Designing a minibinder for an Activator of Hsp90 ATPase homologue domain

The target is the Activator of Hsp90 ATPase homologue 1/2-like C-terminal domain-containing protein from Pseudonocardiaceae, and the sequence here may be a single domain of it. Its site spans helices, strands and loops, and mixes aromatic side chains with charged ones.

Target sequence: MDIPELGQLTTTNDGRCRLTFERRSRRSKEKVWRAITEAEHLRGWFAQYLDYDRSQLDFSADGAELVFHPAPGSNEIPVEVGQVISCVPPSLLEYTWGTEVLRWELAEAEDGGCRLTFDNIFDDPSFAPFNAFGWHVGLDRLAAVLGGDDPAGIRLETDTPAAGDLQAQYERSFG

Starting minibinder, 63 residues: MEEIKKVLEHFAKKDSVVGEAYEKVKEKYPGISDTLLVLIVFANLGPGFSRAFKKYEEKLKSQ

A model of the two together, with the target as the first chain:
């Protein structure tokens, strides 16, 4: 059972934005690890504009180069590179993607599931509402992949106030 | 957000991946506000799109 929490925005010691989510999954640490590291799972919830066949997303070695290749037909989205900062399976994955840092930390929960801490570090605070809303939805999709649900089936209710409330909460929290 | 939506529409016409994402959200959520449309399109395209969008916006401003 996942209980999604709102992302929290803080400032790093060197002045960058840090957006942190804490989430829970009924799935084991090992299953969550595969969902955040293997392309067959990533394509179901991660960046939808990526080509998971042409990208180089092997996180297994510290210092390994990563390549984030856009899907065919994208002529205005650049190829970006990154590097694995640290990979300690199945508990810690930290890597760069362009100028941003992503950090995943997994711990066993008391019920045999997994507690996940996710950080997104970035420079431009004007991106904070977009990153917060985007990762909130993305982590909901990760939960759906872990449960076997269709991640594209996540809907906004026709009730616009509920979706507007989420956006407003992030604006207030970050203001 | 009006300006961001205008840039996003232009991007969607020039890039078929962005275009498909944009049209899917409009089809799935008719009547959605401009703010939520933009946020959901960014979220659906995923991490890294904010940087691609910024580069595209700067390209348009230089023309």

All structures and binding outcomes here are computer predictions, not measurements. Each mutant is compared with the parent sequence, the best design up to that point, and every replacement is in the binder.

Problem: What does p.Asn44Glu do in helix 3?

Solution: Predicted binding is about the same. A hydrogen bond to target Arg141 becomes a salt bridge, whose attraction may be offset by the cost of drawing charges out of water. The parent sequence stays.

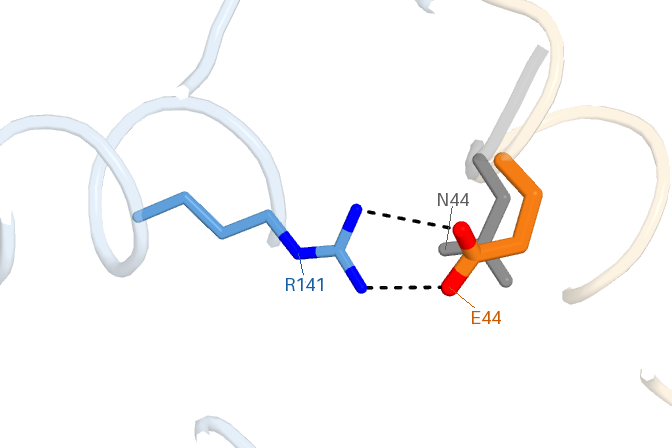
The replacement p.Asn44Glu beside target Arg141, with the old side chain gray, the new one orange and the target blue. In every panel, a dashed line is a polar contact in that particular model; the discussion ignores those that don't recur across predictions.

Problem: Does p.Thr35Ser, in the same helix, matter?

Solution: It is computed to be neutral and is not kept. Losing the methyl group trades packing against target Gln167 for a hydrogen bond to it, apparently an even exchange.

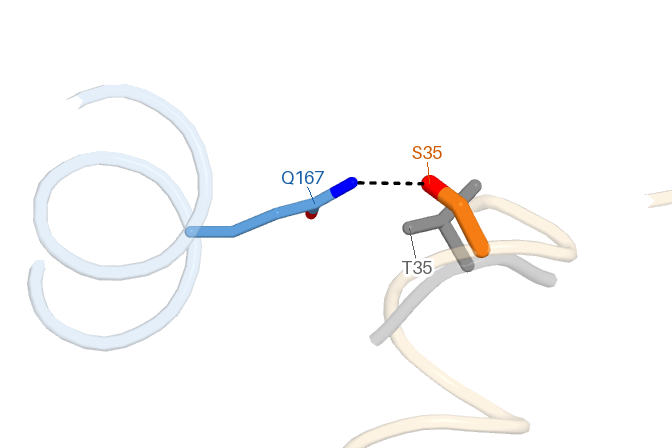
The replacement p.Thr35Ser beside target Gln167.

Problem: How does p.Tyr29Asn/p.Leu39Ala fare?

Solution: It is expected to help and becomes the parent sequence. Binder loop residue 29 gives up a hydrogen bond to the backbone of target Leu156 and rests against Asp159 instead. In helix 3, binder Ala39 still meets target Phe130 and Phe133 but no longer reaches Gln167. A smaller side chain may seat the helix better on these rings, though neither replacement is tested alone.

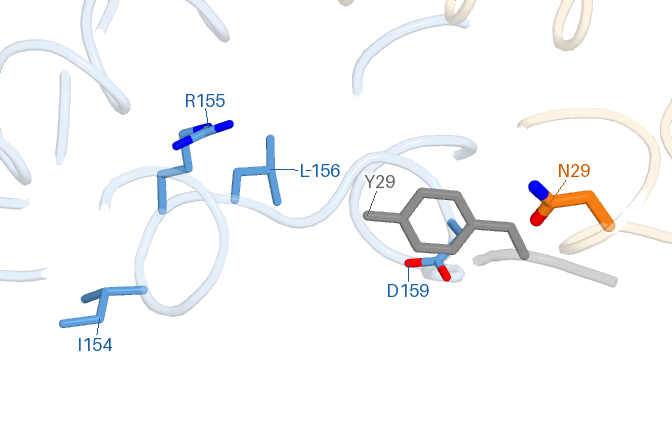
The replacement p.Tyr29Asn near target Arg155, Leu156 and Asp159.

Problem: What follows from p.Ser16Pro/p.Ile40Leu/p.Asn44Glu/p.Glu57Arg?

Solution: Predicted binding is stronger, and all four are carried forward. Binder Pro16 loses serine's hydrogen bonding to target Gly73, while nearby binder Asp15 and Val18 gain contact with target Ile77. Binder Leu40 stays on target Phe133, binder Glu44 pairs with target Arg141, and binder Arg57 grazes target Phe127. Since p.Asn44Glu was neutral alone, the gain probably involves the other replacements or the combination.

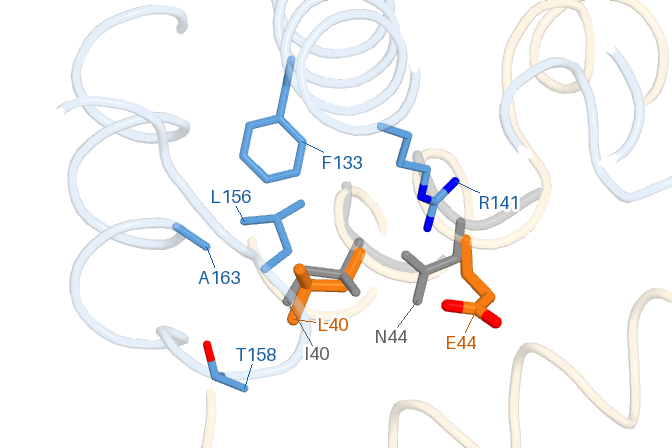
The replacements p.Ile40Leu/p.Asn44Glu near target Phe133, Arg141 and Thr158.

Problem: What is the effect of p.Lys14Asn in helix 1?

Solution: No real change is predicted, so the parent sequence stands. The backbone hydrogen bond from binder residue 14 to target Asn75 gives way to glancing contact with Asn75 and Glu76, suggesting that this bond contributes little.

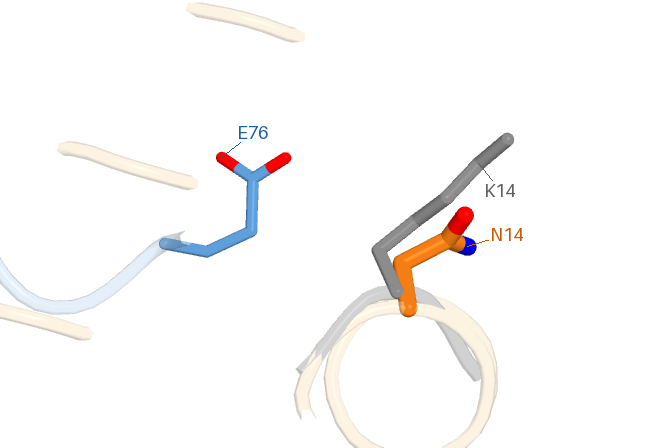
The replacement p.Lys14Asn beside target Glu76.

Problem: How does helix 2 respond to p.Val17Leu?

Solution: Predicted binding holds level, and valine stays. Leucine touches the same target residues, Tyr49 and Ser74, so its extra carbon finds no new partner. Elsewhere, binder Phe49 gains contact with target Ile77, and binder Glu44 loses its salt bridge to target Arg141.

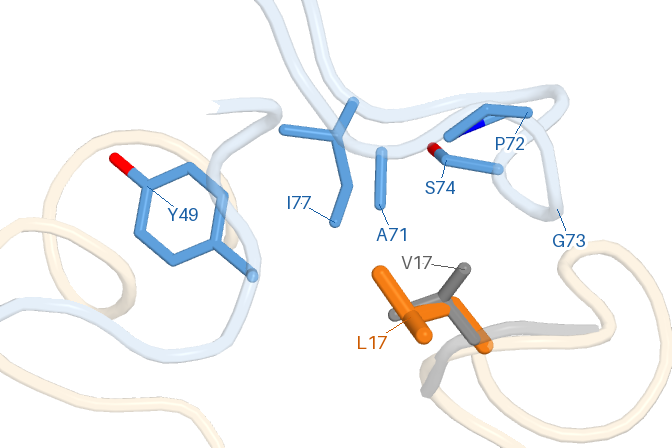
The replacement p.Val17Leu among target Tyr49, Ala71, Ser74 and Ile77.

Problem: What happens when p.Phe42Tyr adds a hydroxyl to helix 3?

Solution: It is computed to be unfavorable and is dropped. Either ring lies against target Phe127 and Phe130, so the contacts alone do not explain the loss. The polar hydroxyl may be poorly suited to this greasy patch, where it gains no hydrogen bond to the target.

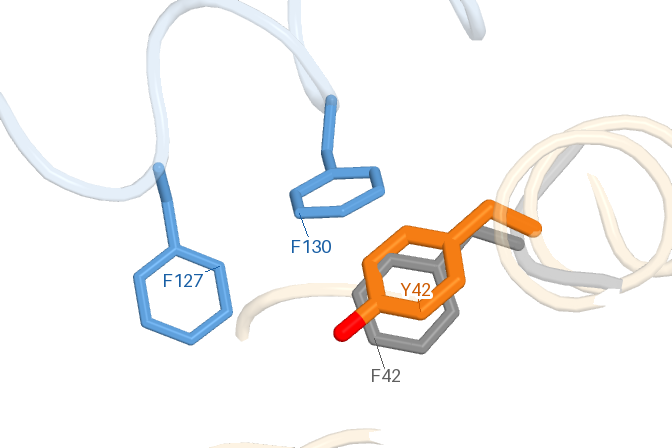
The replacement p.Phe42Tyr beside target Phe127 and Phe130.

Problem: What comes of p.Lys14Leu/p.Asp15Glu?

Solution: The pair is expected to hurt and is not kept. Binder Asp15, in a loop, hydrogen bonds to target Ser74 and the backbone of Asn75, Glu76 and Ile77. The longer glutamate loses the bond to Ile77, perhaps fitting this loop less closely. Binder Leu14 also trades a backbone bond to target Asn75 for contact with Glu76, so either replacement could be responsible.

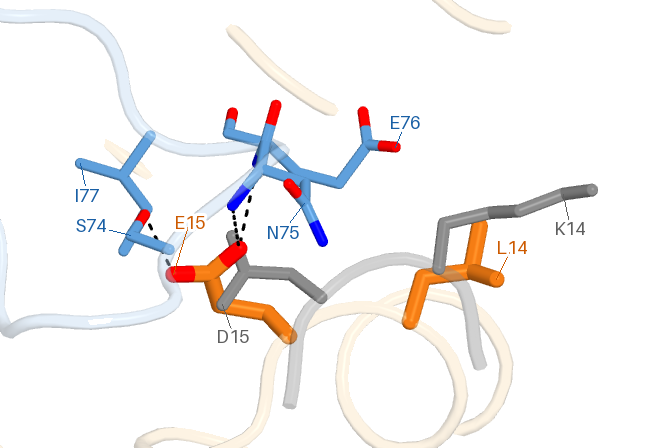
The replacements p.Lys14Leu/p.Asp15Glu along target Ser74 to Ile77.

Problem: What does p.Gly46Ile/p.Arg51Ile do?

Solution: Predicted binding is much weaker, and the parent sequence stays. In helix 4, binder Ile51 still touches target Trp97 but cannot form arginine's salt bridges to Glu80 and Glu100. In the preceding loop, binder Ile46 reaches target Asn131, Gly134 and Trp135, while binder Leu45 loses its backbone pairing with target Gln48 and Tyr49. Lost charge pairing and a crowded loop are both plausible causes.

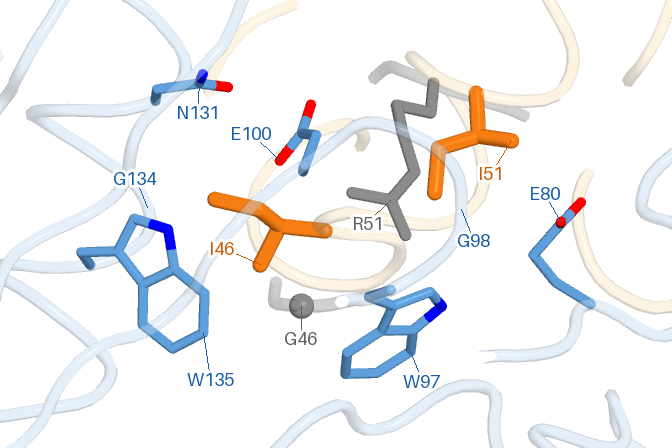
The replacements p.Gly46Ile/p.Arg51Ile near target Glu80, Trp97, Glu100 and Trp135.

Problem: How does p.Ala52Pro fare in helix 4?

Solution: It is computed to be favorable and joins the parent sequence. Alanine only brushes target Ile77 and Pro78, whereas proline nestles against Tyr49 and Ile77. Binder Val17 also gains contact with target Ala71. The compact ring probably fills a small hydrophobic gap.

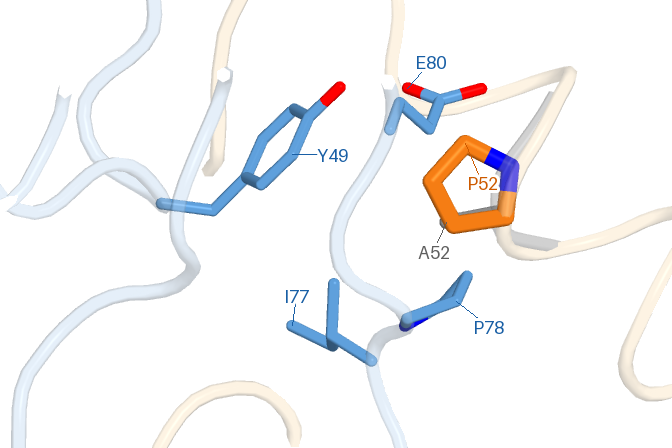
The replacement p.Ala52Pro among target Tyr49, Ile77, Pro78 and Glu80.

Problem: What is the result of p.Asp15Leu/p.Tyr56Glu?

Solution: It is expected to hurt greatly and is discarded. Binder Leu15 still touches target Ser74 and Ile77, but its nonpolar side chain abandons aspartate's hydrogen bonds. In helix 4, binder Glu56 loses tyrosine's contact with target Glu76, whose like charge may repel it. Both replacements remove contacts with the same target loop, and their shares cannot be separated.

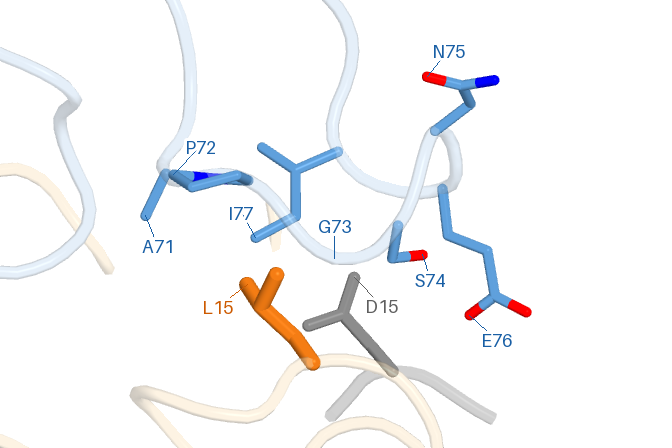
The replacement p.Asp15Leu along target Ala71 to Ile77.

Problem: What about p.Phe11Ile/p.Leu36Phe?

Solution: This mutant is computed to be strongly unfavorable and is set aside. Binder Phe11 in helix 1 covers target Glu76 and Ile77, while isoleucine scarcely reaches Ile77. In helix 3, binder Phe36 adds target Ala163 to the existing contacts with Gly164 and Gln167. The cost could lie in the lost ring, the added bulk or both.

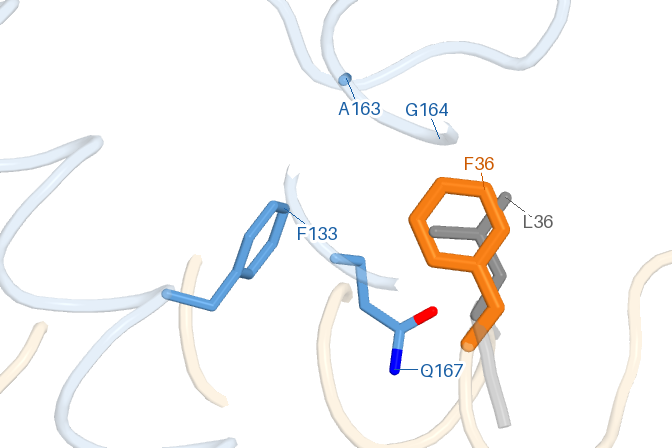
The replacement p.Leu36Phe near target Phe133, Ala163, Gly164 and Gln167.

Problem: What happens with p.Leu45Phe/p.Gly46His, where helix 3 ends?

Solution: Predicted binding is far weaker, and neither is kept. Binder Phe45 still contacts target Tyr49 but loses the backbone pairing with Gln48 and Tyr49, while binder His46 meets target Asn131 and Trp135. That pairing also vanished in the mutant carrying p.Gly46Ile, which suggests that bulk here displaces the backbone, although binder Gly46 is never replaced alone.

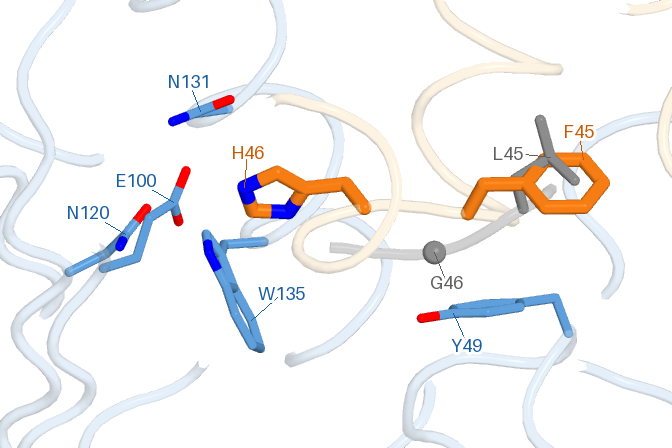
The replacements p.Leu45Phe/p.Gly46His near target Tyr49, Asn131 and Trp135, with the old binder laid onto the new pose.

Problem: What does removing a ring with p.Phe42Leu do?

Solution: It is expected to make little difference, so phenylalanine stays. Leucine keeps contact with target Phe130 and lets go of Phe127. Together with the tyrosine result, this suggests that being nonpolar matters more here than being aromatic.

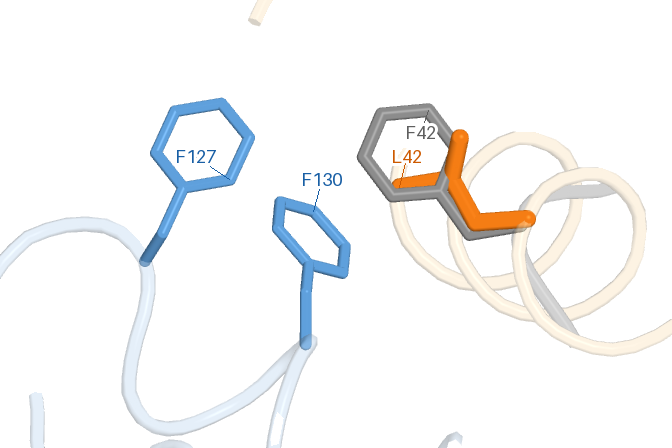
The replacement p.Phe42Leu beside target Phe127 and Phe130.

Problem: How does p.Phe42Ile/p.Pro52Phe compare?

Solution: It is computed to be highly unfavorable and is dropped. Binder Ile42, like leucine, retains only target Phe130. Binder Phe52 adds contacts with target Pro78 and Glu80, but binder Phe11 and Val18 come away from target Ile77. The large ring may wedge that loop away, though isoleucine's branched shape could also contribute.

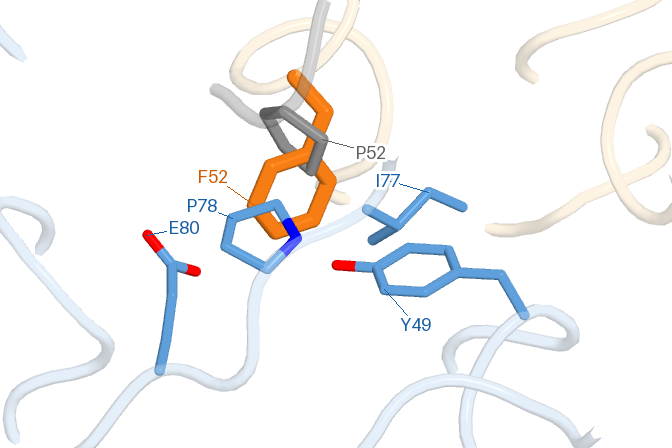
The replacement p.Pro52Phe among target Tyr49, Ile77, Pro78 and Glu80.

Problem: What follows from p.Asp15Ser/p.Arg51Tyr?

Solution: Predicted binding is much weaker, and the parent sequence stands. Binder Ser15 loses the hydrogen bonds along target Ser74 to Ile77. Binder Tyr51 lies against target Glu80, Trp97 and Gly98 and bonds to the Thr99 backbone, but forfeits the salt bridges. Either lost charge could account for the drop.

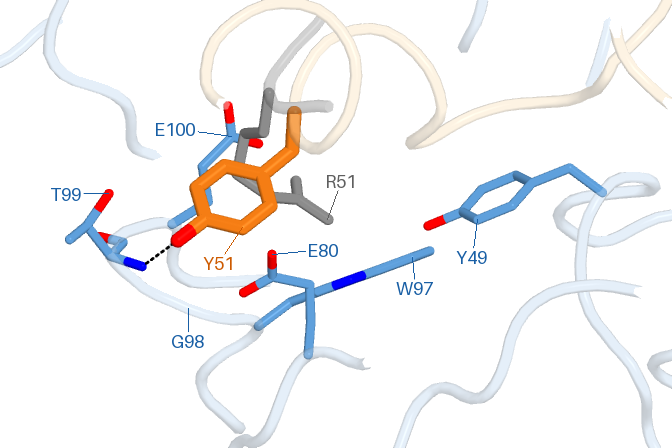
The replacement p.Arg51Tyr near target Glu80, Trp97, Thr99 and Glu100.

The best design overall carries p.Ser16Pro/p.Tyr29Asn/p.Leu39Ala/p.Ile40Leu/p.Asn44Glu/p.Ala52Pro/p.Glu57Arg. Its predicted binding is far stronger than that of the starting design, and its interface is modelled with confidence.

Final sequence: MEEIKKVLEHFAKKDPVVGEAYEKVKEKNPGISDTLLVALVFAELGPGFSRPFKKYREKLKSQ

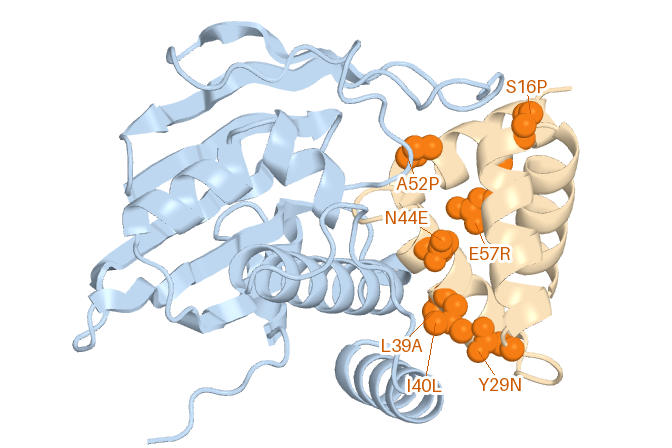
The whole final complex, with the target pale blue, the binder pale orange and side chains that differ from the start as orange spheres.

Along the target loop from Ser74 to Ile77, the predictions favor a short hydrogen-bonding carboxylate at binder position 15, aromatic rings at 11 and 56, and a compact proline at 52. They favor binder Arg51 against target Glu80, Trp97 and Glu100, and binder Gly46 beside the backbone pairing of binder Leu45 with target Gln48 and Tyr49. Apart from the proline, these preferences are inferred from combined replacements.

On the target's Phe127, Phe130 and Phe133 patch, the predictions favor nonpolar binder side chains, with alanine sufficient at 39 and phenylalanine or leucine at 42. The single replacements at binder positions 14, 17, 35 and 44 change little. The predictions argue against tyrosine at 42, bulk at 46 or 52, and giving up the charges at 15 and 51, even where a mutant gains new contacts in return.